The target is a DUF86 domain-containing protein: MSVRSDAIFVLHILDAADKIAAYVKDLSEDAFRERSMVHDAVIRQIEIIGEATKNLSPEFRASHSAIPWGDMAGMRDKLIHGYMGVDLQAVWDTARDDVPALSSYLRRVVGSGEGSNGT

The starting binder is a nanobody, numbered sequentially along its chain: QVQLVESGGGLVQAGGSLRLSCAASGYTSRIKSMGWFRQAPGKEREGVAAMLRYWGLALYADSVKGRFTISRDKGKNTVYLQMDSLKPEDTATYYCAALERDRRGYETRHWGQGTQVTVSS

Modelled complex:
């Protein structure tokens, strides 16, 4: 994968992260748990993030070791327990904590500076 | 109940390295991160590094970026802090911490007893 291709997949990750933030905006965990369409939307975006990380070059992933690329690629399986359903606590916590932290990191390392993009 | 036990502190020359370990017992799904804080004499306790639970993203204080590396033992409740290129200003008591958040959003931070790191010039 070229550096140009890596930039495309980073933008996919950032776009998915922005959608997740919008979907959970102003929700409590309790409100989130009652809104099944929001669960599905968030899970879909987490899947998109996982797929995009699989397409990043080995060189890009090696230069950003703070990010656990393998764990992100397999995250959907950790959130879904087969027919037993969705781990809603894990989905909520990922959306609230992990996704924003990833977005902040990626904007800093591939943008023109910390938080300068999208102001 | 989460209990945290640190090890690996000690005395080291400037430019040297140490590796801290923190083993957790009573780990629960409500633990959102584990990491390290430090407190030097006369200063407030400050965050050094943290690892988020689900993806395991590593977060660092600016003062330690590029010198310190947090990691964890997959499938187990142990986090490590590899500290390289140590400076005298890194001298502090280092505390392992785990952040718990309940369904209502109340946060509880669990602390170890601390391990001393002393970096001589």

All structures and binding outcomes described here are computed predictions, not measurements.

The first mutant, R30G in the binder's CDR1, is predicted to destabilize the complex greatly. Arg30 forms a salt bridge with target Glu29 and lies against target Gln89, to which it hydrogen-bonds, although it also sits near the like charge of target Arg33. With glycine, no reliable binding pose emerges, which suggests that this position needs a substantial side chain. The starting sequence remains the working design.

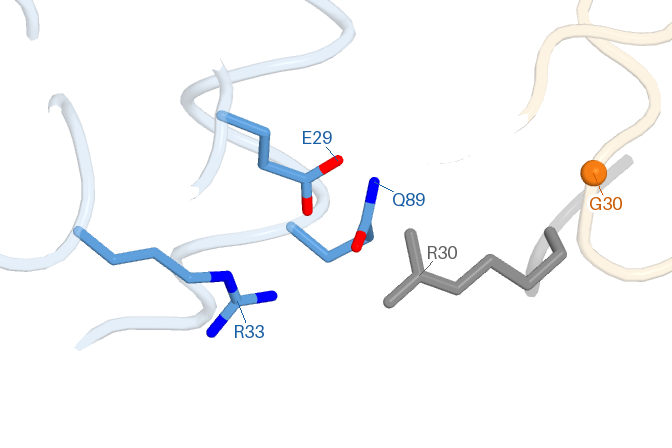
R30G beside target Glu29, Arg33 and Gln89, with the old side chain in gray, the new residue in orange and the target's residues in blue. The close-ups each come from a single predicted structure, whose polar contacts are dashed; the description keeps to bonds found in a majority of the models.

Combining L52M in CDR2 with R103Y in CDR3 is computed to be highly unfavorable. Binder Leu52 rests against target Asp98, while binder Arg103 pairs with target Asp30, a salt bridge that tyrosine cannot make. The mutant cannot be placed with confidence, and either mutation could be responsible.

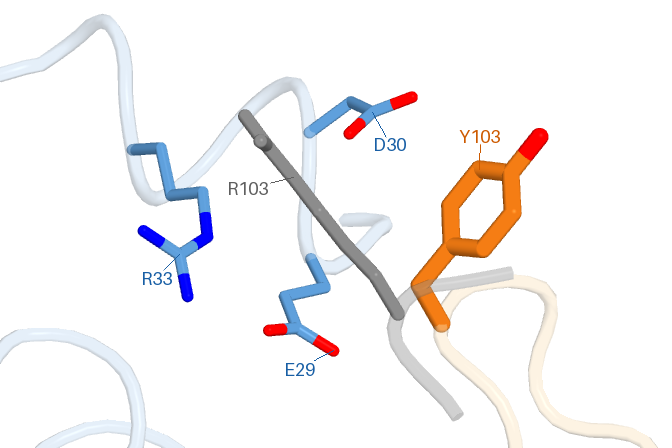
R103Y with target Glu29, Asp30 and Arg33.

With K32S and G56I, predicted affinity is lower. Binder Lys32 only grazes target Asp97, and binder Gly56 only grazes target Pro68 and Asp98, yet the mutant has no dependable pose. A branched side chain at 56 may crowd the CDR2 loop, but such faint contacts do not settle the cause.

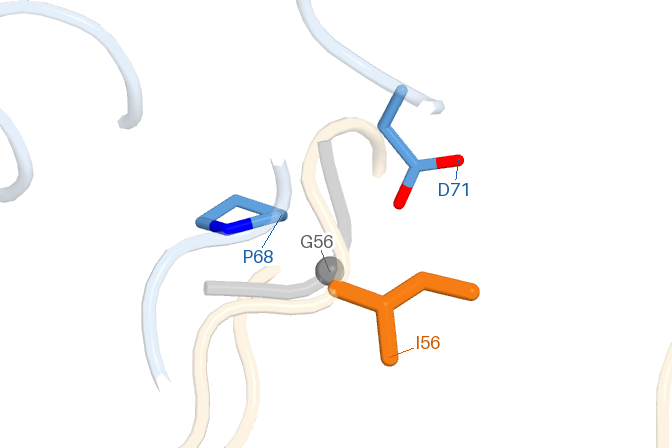
G56I with target Pro68 and Asp71.

R30S is predicted to destabilize the complex. Serine can form hydrogen bonds, but it is much shorter than the arginine that reaches target Glu29 and Gln89, and the binder's placement becomes uncertain. Polarity alone seems insufficient here.

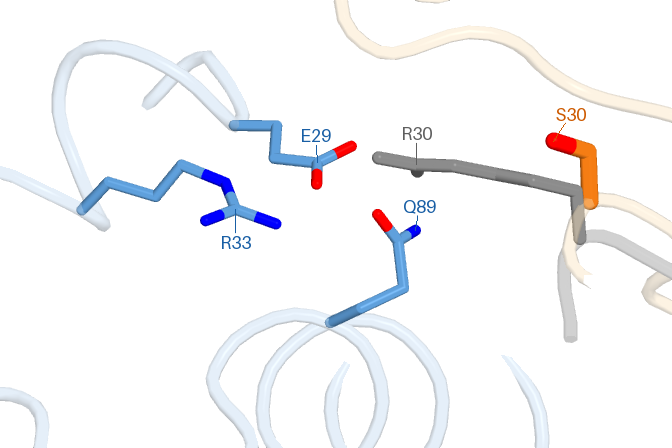
R30S with target Glu29, Arg33 and Gln89.

The CDR2 mutations Y54I and W55N together leave predicted affinity about the same. Binder Tyr54 lies against target Met75, Ala90 and Asp93, and binder Trp55 nestles among the target's nonpolar Ile49, Met72, Met75, Val99 and Leu102. Asn55 gives up most of that packing but adds a hydrogen bond to the backbone of target Asp98, while Ile54 makes backbone hydrogen bonds to target Lys78 and Asp98. These gains may offset the loss. The working design is unchanged.

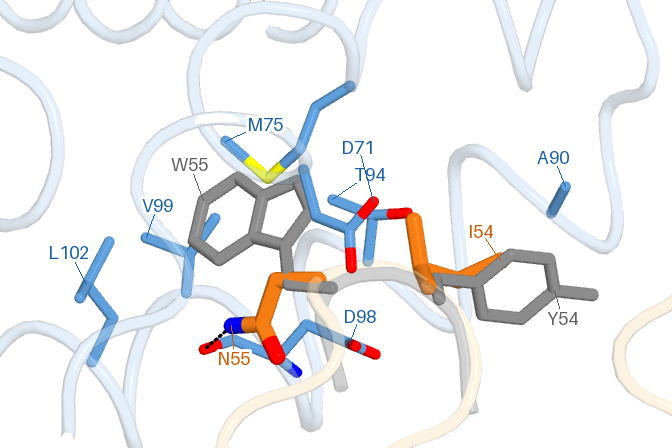
Y54I and W55N with target residues including Met75, Ala90, Thr94 and Asp98.

The mutant carrying R30G and R109Y has far lower predicted affinity. Binder Arg109, in CDR3, has no persistent contact with the target, whereas Arg30 engages target Glu29 and Gln89. No convincing pose is found, as with R30G alone, so the glycine could account for the result.

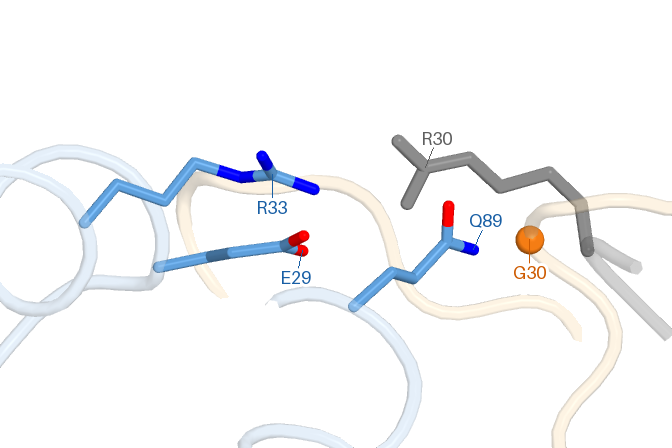
R30G with target Glu29, Arg33 and Gln89.

W55N by itself is computed to be unfavorable. A small polar amide replaces the large ring that fills the hydrophobic pocket between the target's helices, and the pose is no longer well defined. The earlier tolerance of Asn55 therefore appears to depend on the accompanying Y54I.

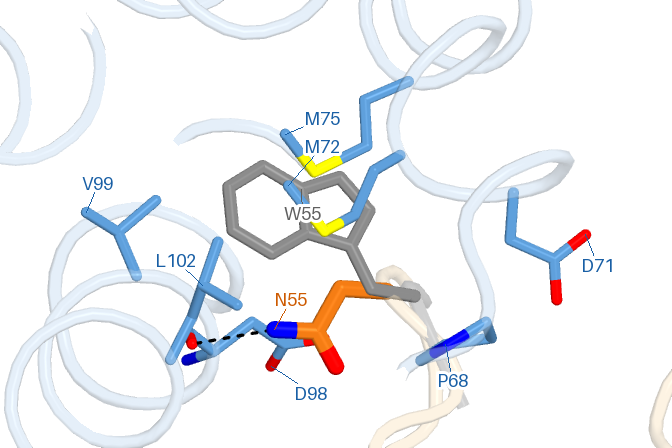
W55N with target residues including Met72, Met75, Val99 and Leu102.

Together, K32R and L57M are predicted to stabilize the complex. Where binder Lys32 hardly meets the target, Arg32 lies against target Asp93 and forms a salt bridge with it. Binder Met57 keeps leucine's contacts with target Pro68 and Ala101 and trades Ile67 for Leu102 and Tyr105. A potentially repulsive approach of binder Lys65 to target Arg108 also disappears. Longer reach may help at either position, and both mutations enter the working design.

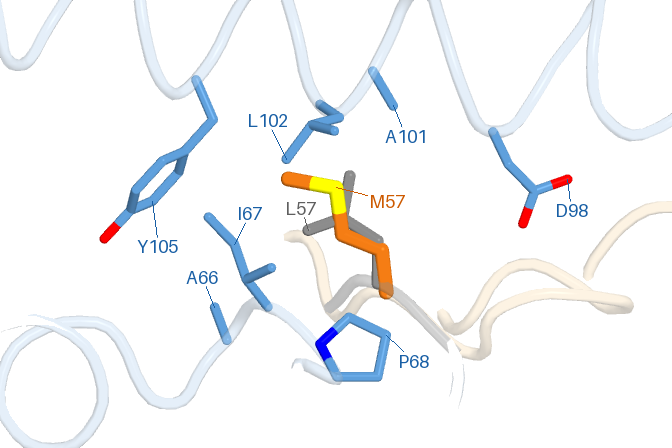
L57M with target residues including Ile67, Pro68, Ala101, Leu102 and Tyr105.

Against this new working design, M57I with R101Q gives much lower predicted affinity. Binder Ile57 still covers the nonpolar patch around target Pro68, though it misses Tyr105. In CDR3, Gln101 loses arginine's salt bridge to target Asp97 and finds no lasting partner. The lost charge pair is a plausible cause, but the mutations are not tested separately.

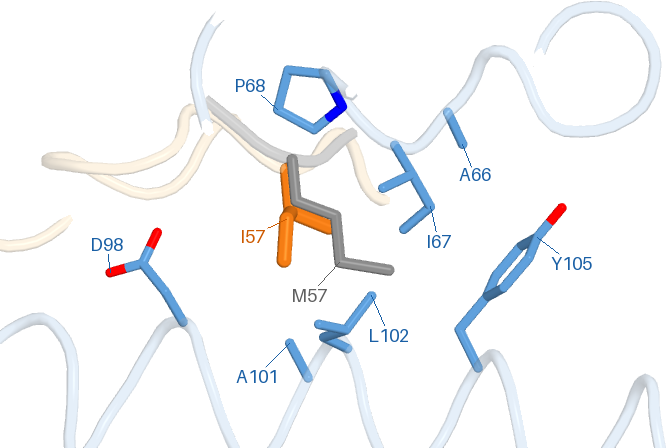
M57I with target residues including Ile67, Pro68, Leu102 and Tyr105.

L52S paired with R101E is computed to be strongly unfavorable. Serine lacks the bulk that binder Leu52 sets against target Asp98, and glutamate puts a negative charge where binder Arg101 pairs with target Asp97. No trustworthy pose results, perhaps through both lost packing and repulsion from this acidic stretch of helix.

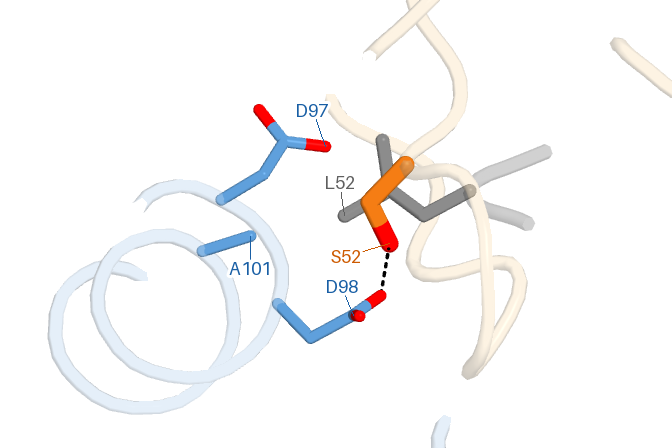
L52S with target Asp97, Asp98 and Ala101.

Predicted affinity is lower for W55L. Leucine retains the backbone hydrogen bond to target Asp98 and touches target Asp71 and Met75, but it no longer reaches Ile49, Met72, Thr94, Val99 or Leu102 in the target's pocket. Filling this site seems to take size as well as hydrophobicity.

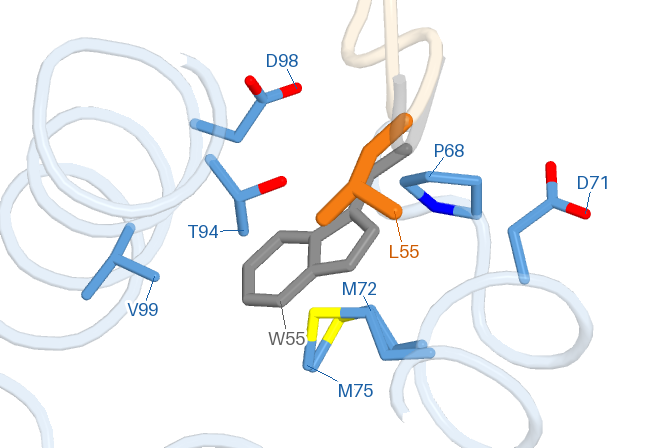
W55L with target residues including Asp71, Met72, Met75 and Val99.

Introducing S29D along with the reversion M57L is predicted to destabilize the complex. Binder Asp29 preserves serine's backbone hydrogen bond to target Gln89. Binder Leu57 regains target Ile67 but loses Leu102 and Tyr105, and binder Lys65 again approaches target Arg108. This fits a preference for methionine at 57, although the new charge at 29 may also matter.

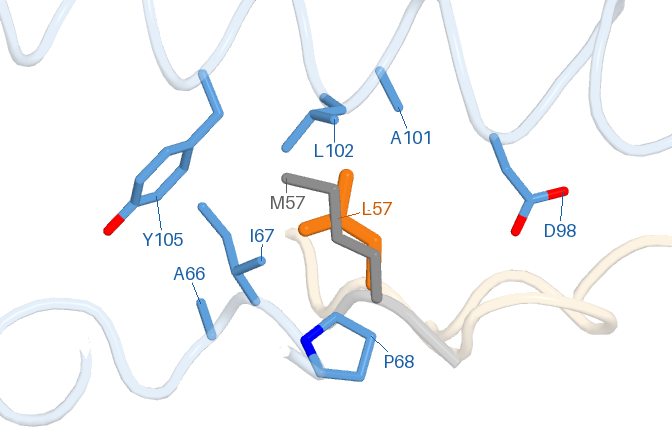
M57L with target residues including Ile67, Pro68, Leu102 and Tyr105.

The CDR1 pair S29M and R30N is computed to be unfavorable. The backbone hydrogen bond from binder Ser29 to target Gln89 is lost, as is the salt bridge from binder Arg30 to target Glu29. Both new residues merely brush Gln89, suggesting a loop that has lost its hold, and binder Lys65 moves near target Arg108.

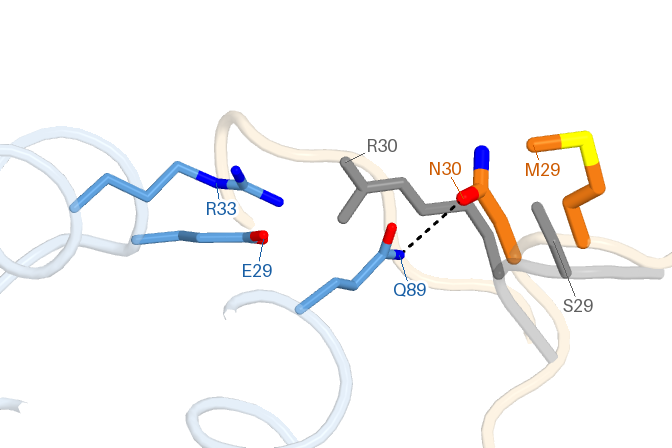
S29M and R30N with target Glu29, Arg33 and Gln89.

At the same positions, S29N and R30T lower predicted affinity sharply. Binder Asn29 scarcely reaches target Gln89, binder Thr30 has no consistent partner, and binder Lys65 again sits near target Arg108. The result fits the poor showing of short residues at 30, though the change at 29 may share the blame.

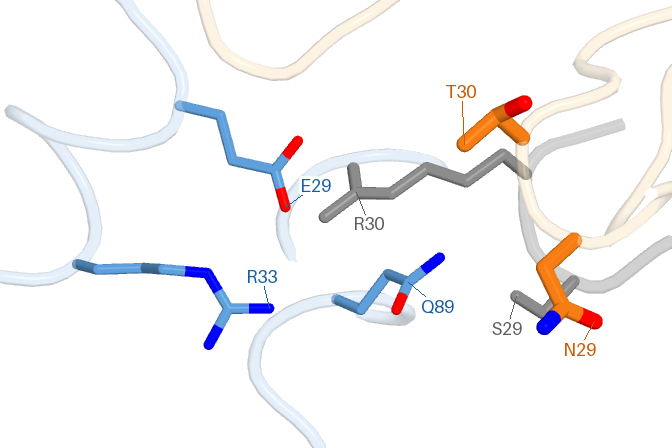
S29N and R30T with target Glu29, Arg33 and Gln89.

Y54G is computed to be favorable. The tyrosine's packing against target Ala90 and Asp93 disappears, but the backbones of binder Gly54 and Gly56 now hydrogen-bond to target Asp98. Binder Leu52 gains contact with target Asp97, and binder Met57 shifts from target Tyr105 to Ile67. Removing the ring probably lets CDR2 settle around Asp98, as the similar hydrogen bond from Ile54 also suggests. Gly54 joins the working design.

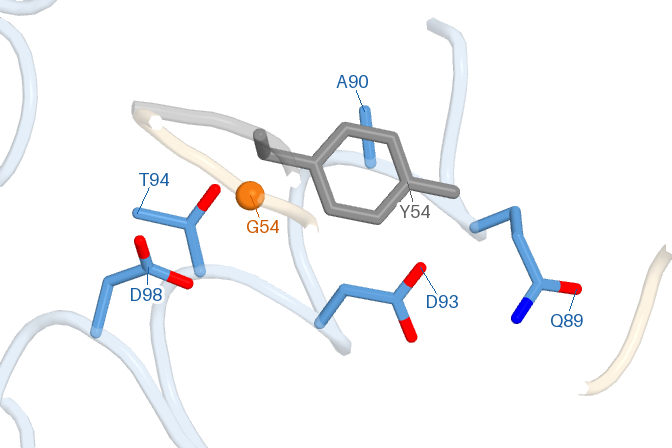
Y54G with target Gln89, Ala90, Asp93, Thr94 and Asp98.

R32L is predicted to destabilize the complex. In the current working design, binder Arg32 forms salt bridges with target Glu29 and Asp93, whereas leucine makes only glancing contact with target Asp97. A position between carboxylates appears to call for a positive charge, and Arg32 stays.

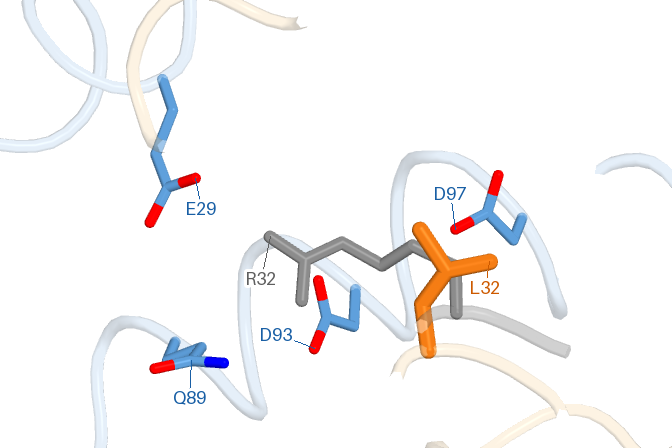
R32L with target Glu29, Gln89, Asp93 and Asp97.

With R30M and R32K, predicted affinity is higher. Binder Met30 gives up the salt bridge to target Glu29 and only skims Gln89, but binder Lys32 keeps the bridges to target Glu29 and Asp93. Binder Arg103 switches its salt bridge from target Asp30 to Glu29 and gains a main-chain hydrogen bond with Asp30. The charge at 30 thus seems dispensable when other residues satisfy Glu29, though neither mutation can be credited alone. Both are kept.

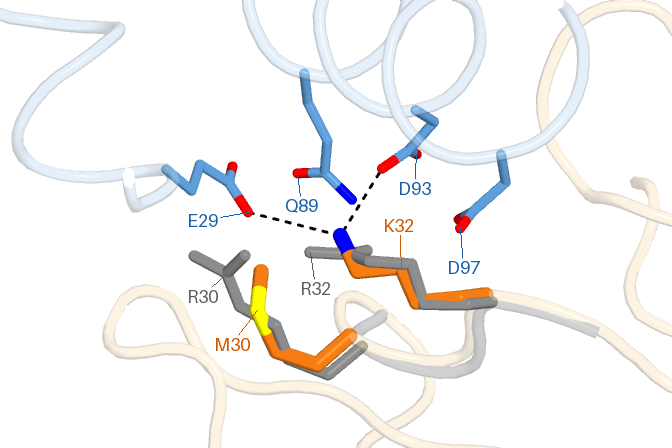
R30M and R32K with target Glu29, Gln89, Asp93 and Asp97.

This last mutant is the best design overall, with far higher predicted affinity than the start. Because position 32 has returned to lysine, its net mutations are R30M, Y54G and L57M.

Its sequence is: QVQLVESGGGLVQAGGSLRLSCAASGYTSMIKSMGWFRQAPGKEREGVAAMLRGWGMALYADSVKGRFTISRDKGKNTVYLQMDSLKPEDTATYYCAALERDRRGYETRHWGQGTQVTVSS

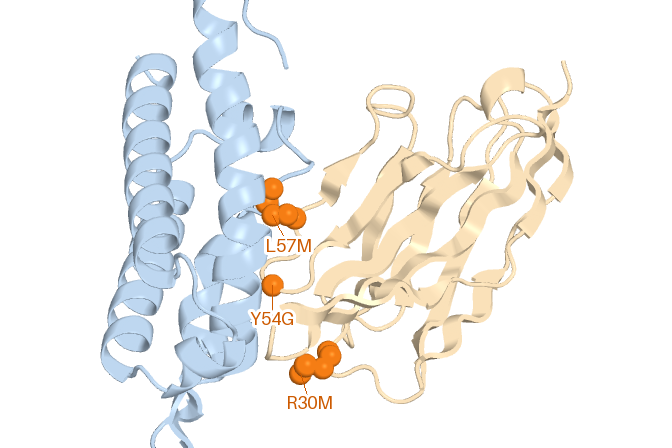
The final complex, with the target in pale blue, the binder in pale orange and the side chains that differ from the start as orange spheres.

Against this target, the predictions favor a binder anchored by CDR2. A large aromatic side chain, Trp55, fills the pocket lined by target Ile49, Met72, Met75, Val99 and Leu102. Glycines at binder positions 54 and 56 offer their backbones to target Asp98, with binder Leu52 packed alongside. A flexible nonpolar residue, Met57, covers the patch around target Pro68 and Ala101, while binder Ala58 and Ser29 use their backbones to hydrogen-bond with target Ala66 and Gln89, respectively.

Around this core, the predictions favor positive side chains facing the target's acidic residues: lysine or arginine at binder position 32 for Glu29 and Asp93, and arginines at 101 for Asp97 and at 103 for the Glu29 and Asp30 region. Binder position 30 does best with a long side chain, which need not be charged once target Glu29 has other partners. The predictions disfavor short residues at 30, shrinking Trp55 on its own, and a nonpolar residue at 32. Removing the positive charge at 101 or 103, replacing Leu52 and adding bulk at 56 also look costly, although that evidence comes only from paired mutations.